# Reshaping a minibinder against a ribonuclease P protein

Our target is the protein component of ribonuclease P, the enzyme that trims transfer RNA precursors, from a Cloacimonadota bacterium.

Target sequence: MEEKSLQEEERRGGRNLLSLRKVNKIRKNSDFKEIFRSGKRKTGKNLTIIFIEKKGFKFGITFKKGVKSAVKRNRTKRRLTEIIRMRKELMKKDIHIVTHLSKTAIDLSFDELSGEFNHLLKDANIIE

Its site is rich in lysine and arginine, and spans two helices with neighbouring strands and loops. Our binder has 64 residues, forming two helices and a tail.

Starting sequence: SEEEEKEKLYLAYRAIMRQLDAIFDIADENGISDEEMKPYAKAYDTMVDIMEKQGFHADGVLIQ

Co-folded model of the target and the binder:
């Protein structure tokens, strides 16, 4: 029963169009580059959030270059998308944020990834 | 323009990656083994390499 809860959350998160709509994601490559160039940064052990205060809520997820294992990358992206979905209502309304994941991030448990992400959001005053 | 063409190319690569993501989701739901998925994982990693060599973020979750 507990074993399927993570899988169900990943499936629901990846399929729940009502929670994270296309309008909430960073779309253009140039927008990604601008955030990396000029955004404020909070760096944790396994991940960095890079953010700018701009109208609307938008998010992106990316990995450092050379992070391998398609299975682990996709699992981690699904987990982080679900974590963002669960916290969206608590986050600042007008923020564009990219989560930049290190190689070590793909081996974190869900709770470890969630805990670090939440800590960085709080440290950056994105969540109250 | 060259920037418009680059954005079109990026979006095309992302469309490929979203389909590969969907294949991995379906495989996971149906209990398909990692061994059986190796060709798709190889294709995924190849696309990551292609995109990163062109200065693109390969696995970003991107929308307008």

The structures and binding effects, however plausible, are all computed rather than measured. Each round is compared with the parent, the best design so far.

## The tail and the aromatic patch

We begin with H to S at position 57 and I to E at 63, and the binder is predicted to grip worse. Its H57 lies against the target's F32 and F36 and hydrogen-bonds to T62, while its I63 touches the target's K25. The variant has no reliable pose, and either loss could be responsible.

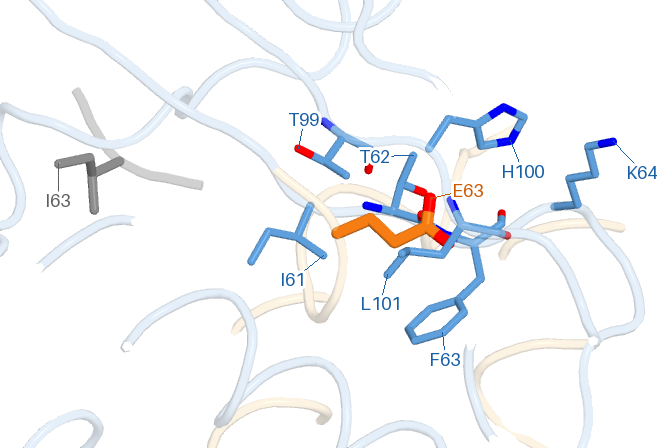
I to E at 63 near the target's T62, F63 and H100, with the old side chain gray, the new orange and target residues blue. In every panel, a dashed line is a polar contact in that particular model; a bond that most other predictions lack is treated as absent in the text.

Next come F to L at position 24 and V to G at 61, and the predicted hold is tighter. The binder shifts. Its leucine keeps the target's A70 and trades V71 for N74, while its glycine gives up the target's K25 and I61 to skim N29 and F32. Perhaps a smaller, more flexible residue lets the tail settle, though we cannot divide the credit. This becomes the parent.

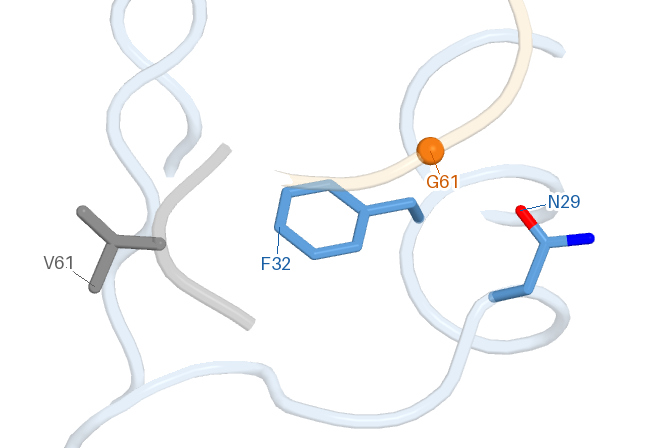
V to G at 61, beside the target's N29 and F32.

The model says H to E at position 57, G to V at 61 and Q to E at 64 greatly weaken the interface. No dependable pose emerges. The histidine's hydrogen bond to the backbone of the target's F63 is at stake, and both new acids replace residues touching the target's greasy F36, a poor partner for a charge.

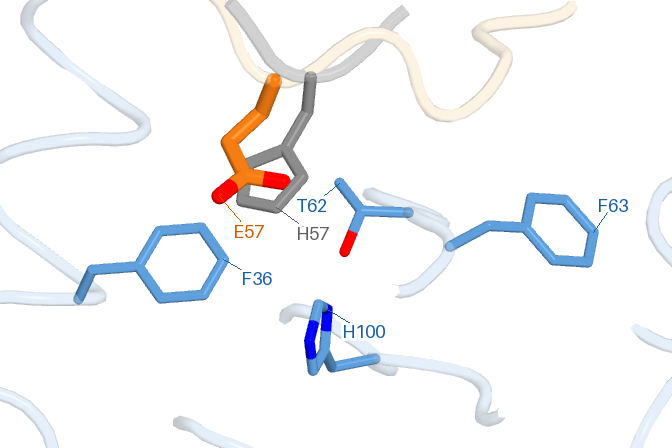
H to E at 57, near the target's F36, T62 and F63.

If we introduce D to E at position 34 and L to P at 62, predicted binding improves greatly. Binder residue 34 goes from grazing the target's V71 to no lasting contact. Residue 62 moves from the target's N29 and K33 onto F32, K33 and F36. Proline offers a rigid, nonpolar ring to those aromatics, so it is the likelier contributor, but both mutations go forward.

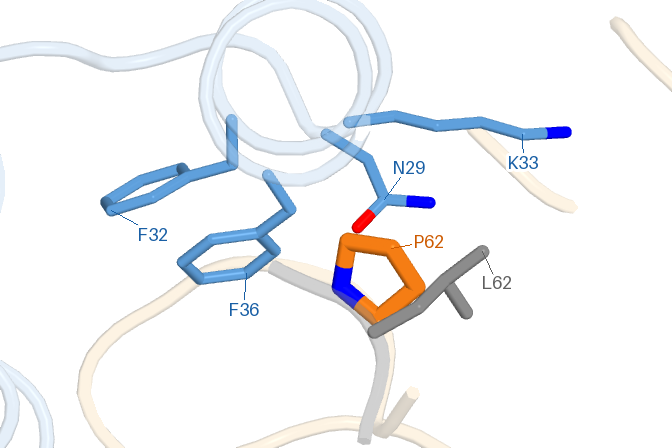
L to P at 62, with the target's F32, K33 and F36.

The sequence with Y to F at position 10 and H to L at 57 is predicted to bind far more loosely. The binder's Y10 rests on the target's N29, and its H57 bonds to the backbone of F63. Both replacements strip polar groups from the side chain, and the pose becomes uncertain.

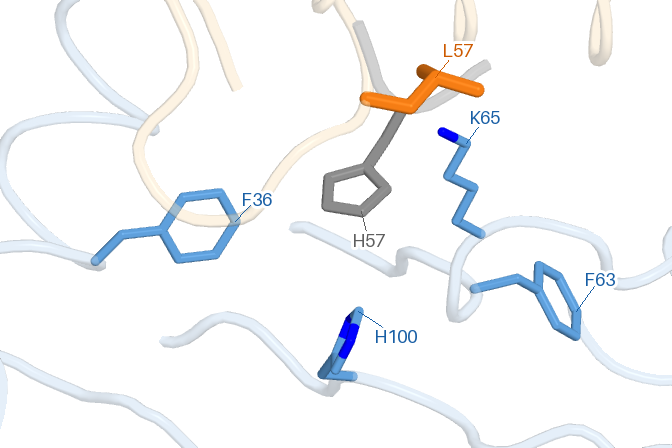
H to L at 57, near the target's F36 and F63.

With Q to E at position 64 alone, the predicted grip is about the same. Either side chain lies against the target's F36, so the tail's tip tolerates an acid, and this mutation probably did not drive the earlier three-way loss. We keep the parent.

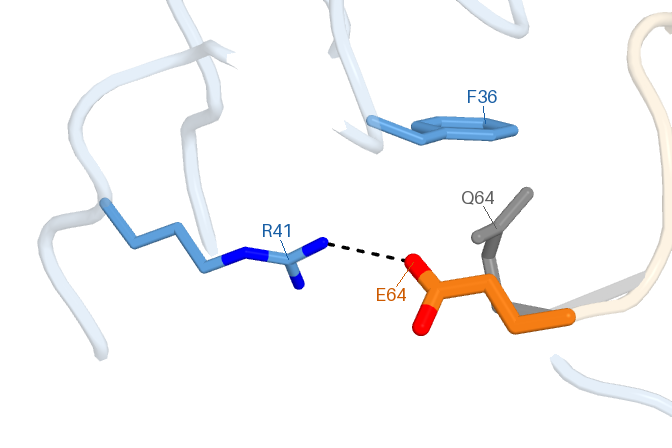
Q to E at 64, with the target's F36 and R41.

Now take H to A at position 57 and G to L at 61: the modelled hold is far looser, with no trustworthy pose. Alanine has no side chain to hydrogen-bond with the target's F63 backbone, and leucine adds bulk beside N29, F32 and F36. Every replacement of the binder's H57 has lost the pose, though always alongside other mutations.

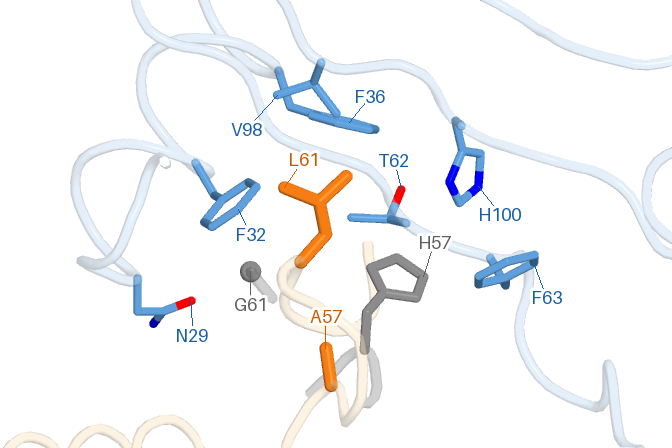
G to L at 61 and H to A at 57, near the target's F32, F36 and F63.

## The helices and the basic loop

The model says L to Q at position 11 and D to N at 45 sharply weaken the interface. The binder's L11 only brushes the target's R27, while its D45 touches K68 and hydrogen-bonds to the A70 backbone. The pose is unresolved. Losing an acid beside lysine may hurt, as may making a helix leucine polar.

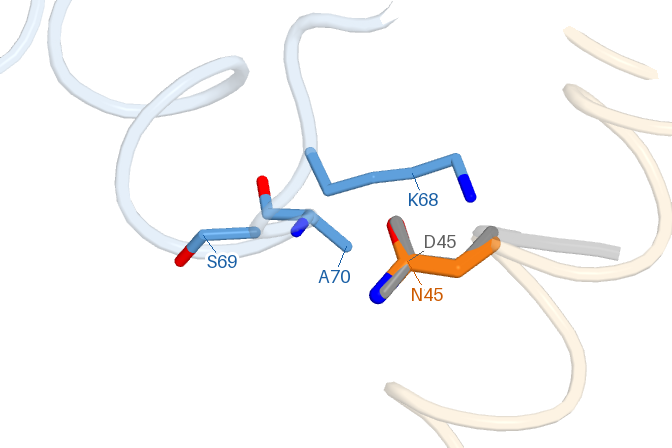
D to N at 45, near the target's K68, S69 and A70.

If we combine R to E at position 18, D to N at 45 and K to E at 53, predicted binding weakens. Binder positions 18 and 53 have no persistent target contact before or after. Its N45 still touches the target's K68 but loses the bond to A70, which suggests aspartate is the better partner there.

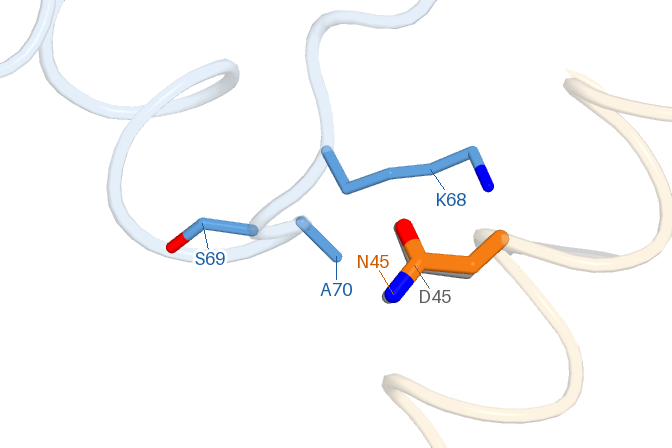
D to N at 45, with the target's K68 and A70.

## Around the tail and the target's long helix

The sequence with G to L at position 60 is predicted to bind far more loosely. The glycine just grazes the target's F32 and T62, and leucine yields no credible pose. The cost belongs to this one mutation, but the contacts do not explain it.

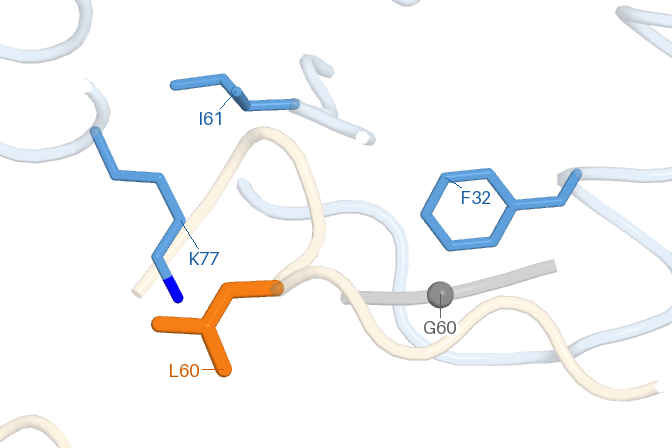
G to L at 60, near the target's F32, I61 and K77.

With E to N at position 34 and A to L at 41, the predicted grip is far worse. Both gain contacts: asparagine bonds to the target's K68 backbone and touches A70, and leucine presses on A70 and N74. But the binder shifts, losing its D25 bond to the target's N74 and its D28 salt bridge to R78. The local gains seem to cost more elsewhere.

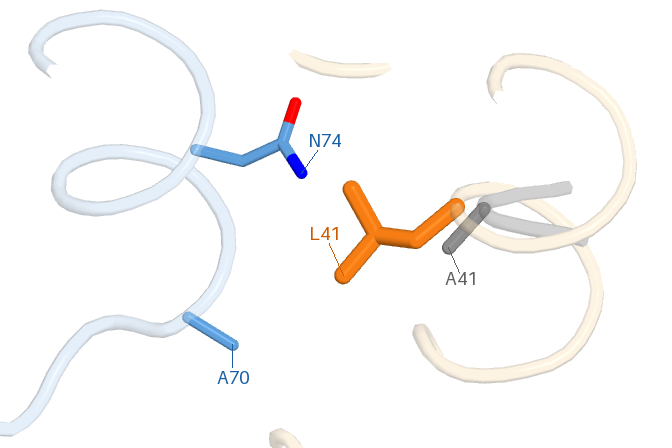
A to L at 41, with the target's A70 and N74.

Next, E to D at position 52 and Q to M at 64: the computed hold is far looser. The shorter acid loses its bond to the target's G66 backbone and hardly reaches K65, while methionine leaves F36 for H100. The binder's D28 also loses the target's R78. Keeping a charge may not suffice when the reach changes.

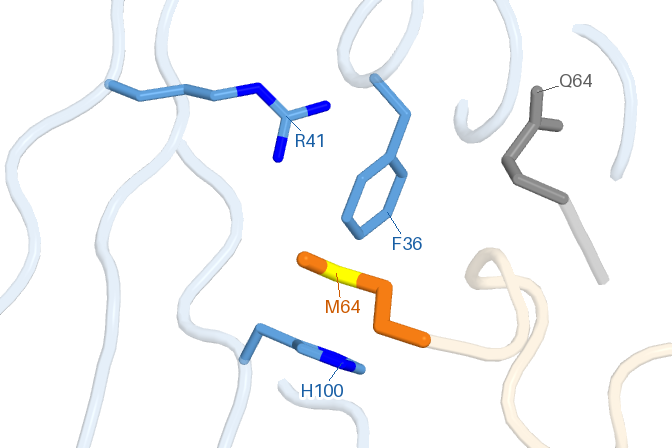
Q to M at 64, with the target's F36, R41 and H100.

The model says D to Y at position 25 and D to Q at 59 severely weaken the interface. The binder's D25 pairs with the target's R78, and its D59 with R73 and K77. Neutral replacements cannot make those salt bridges, and no convincing pose remains, although we cannot tell which loss matters more.

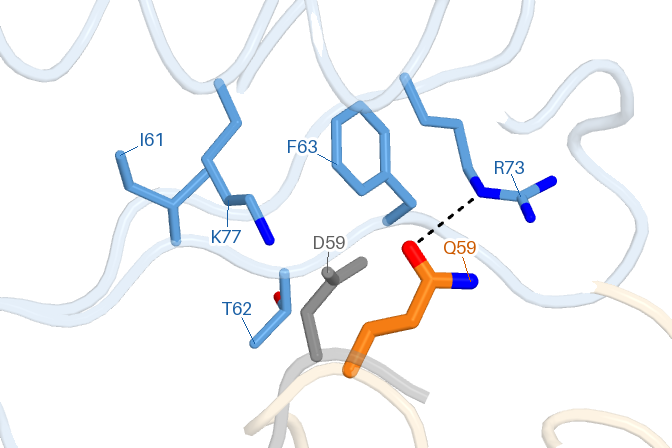
D to Q at 59, near the target's F63, R73 and K77.

If we introduce R to E at position 18, D to S at 25 and I to L at 63, predicted binding improves. Binder position 18, previously unengaged, now forms a salt bridge with the target's R27. Serine keeps the bond to the target's N74 and swaps the R78 salt bridge for a hydrogen bond, so position 25 can do without a charge. Leucine, like isoleucine, touches the target's K65. All three enter the parent.

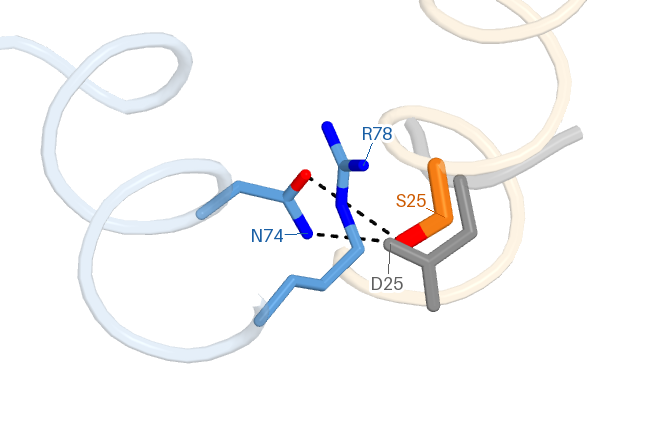
D to S at 25, with the target's N74 and R78.

The sequence with E to K at position 7 and E to R at 18 is predicted to bind far more loosely. The acids had engaged the target's N29 backbone and R27; the bases find no stable partner. The binder shifts, and its S25 and D28 lose contacts with the target's R78. Repulsion from this positive surface is a reasonable explanation.

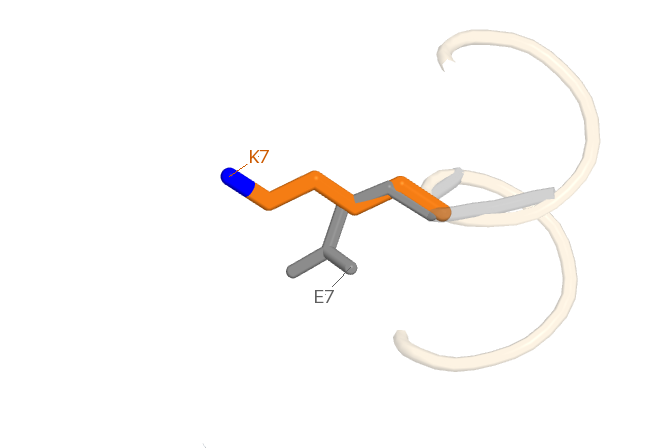
E to K at 7, with no target residue near enough to draw.

With G to W at position 60, the predicted grip is better. Where glycine skimmed the target's F32 and T62, tryptophan lies along F63, K64, K65, G66 and R73. The pose shifts, and the binder's E29 gains a salt bridge to the target's R78, while its D45 and D49 lose K68. Since leucine fared badly here, size alone is no explanation; a flat ring may suit these long basic side chains. We carry tryptophan forward.

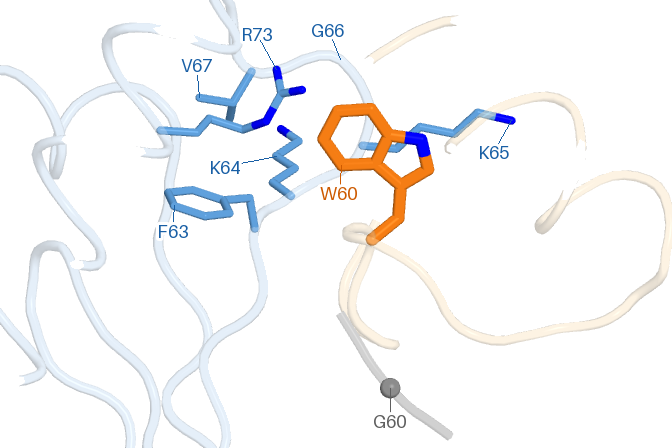
G to W at 60, along the target's F63 to V67 and R73.

Now D to A at position 28: the predicted hold is far looser. Aspartate bridges the target's R75 and R78, whereas alanine scarcely reaches R78. The binder shifts, and its Y10 and E18 lose the target's R27. This single mutation suggests that the acid anchors the whole first helix.

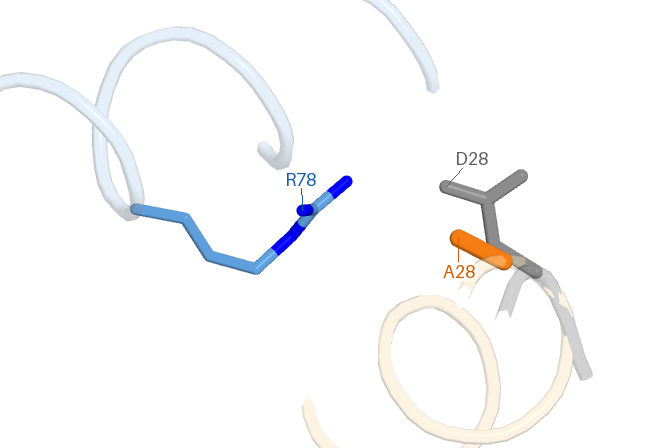
D to A at 28, beside the target's R78.

The model says G to W at position 55 greatly weakens the interface. The glycine lightly touches the target's N29 and K33, and tryptophan leaves no well-defined pose. The tail may need glycine's flexibility as it leaves the second helix.

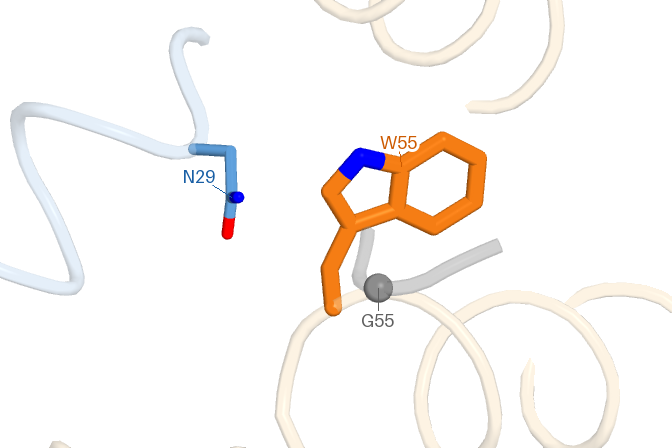
G to W at 55, near the target's N29.

## What this target wants

The best design is the parent that acquired W60, with a confidently modelled interface and predicted binding far better than at the start.

Final sequence: SEEEEKEKLYLAYRAIMEQLDAILSIADENGISEEEMKPYAKAYDTMVDIMEKQGFHADWGPLQ

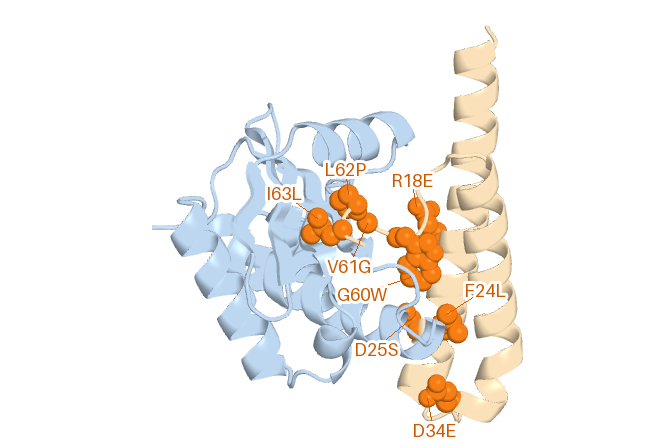
The final complex, target pale blue and binder pale orange, with side chains that differ from the start as orange spheres.

The predictions favor acids facing the target's basic residues. The binder's D28, against R75 and R78, has the clearest support. Its E18 pairs with the target's R27, D21 with K77, E29 with R78, and D45 and D59 with R73. At binder position 25, a small hydrogen-bonding side chain serves the target's N74 and R78.

In the tail, they favor histidine at 57 and proline at 62 against the target's F36, and tryptophan at 60 along its F63 to G66. Glycine stays at 55, and at 61, where the backbone pairs with the target's F63. Most of these preferences come from combined mutations, so they remain inferences.

They argue against bases at binder positions 7 and 18 together, alanine at 28, leucine at 60, tryptophan at 55, and new contacts that pull the established salt bridges apart.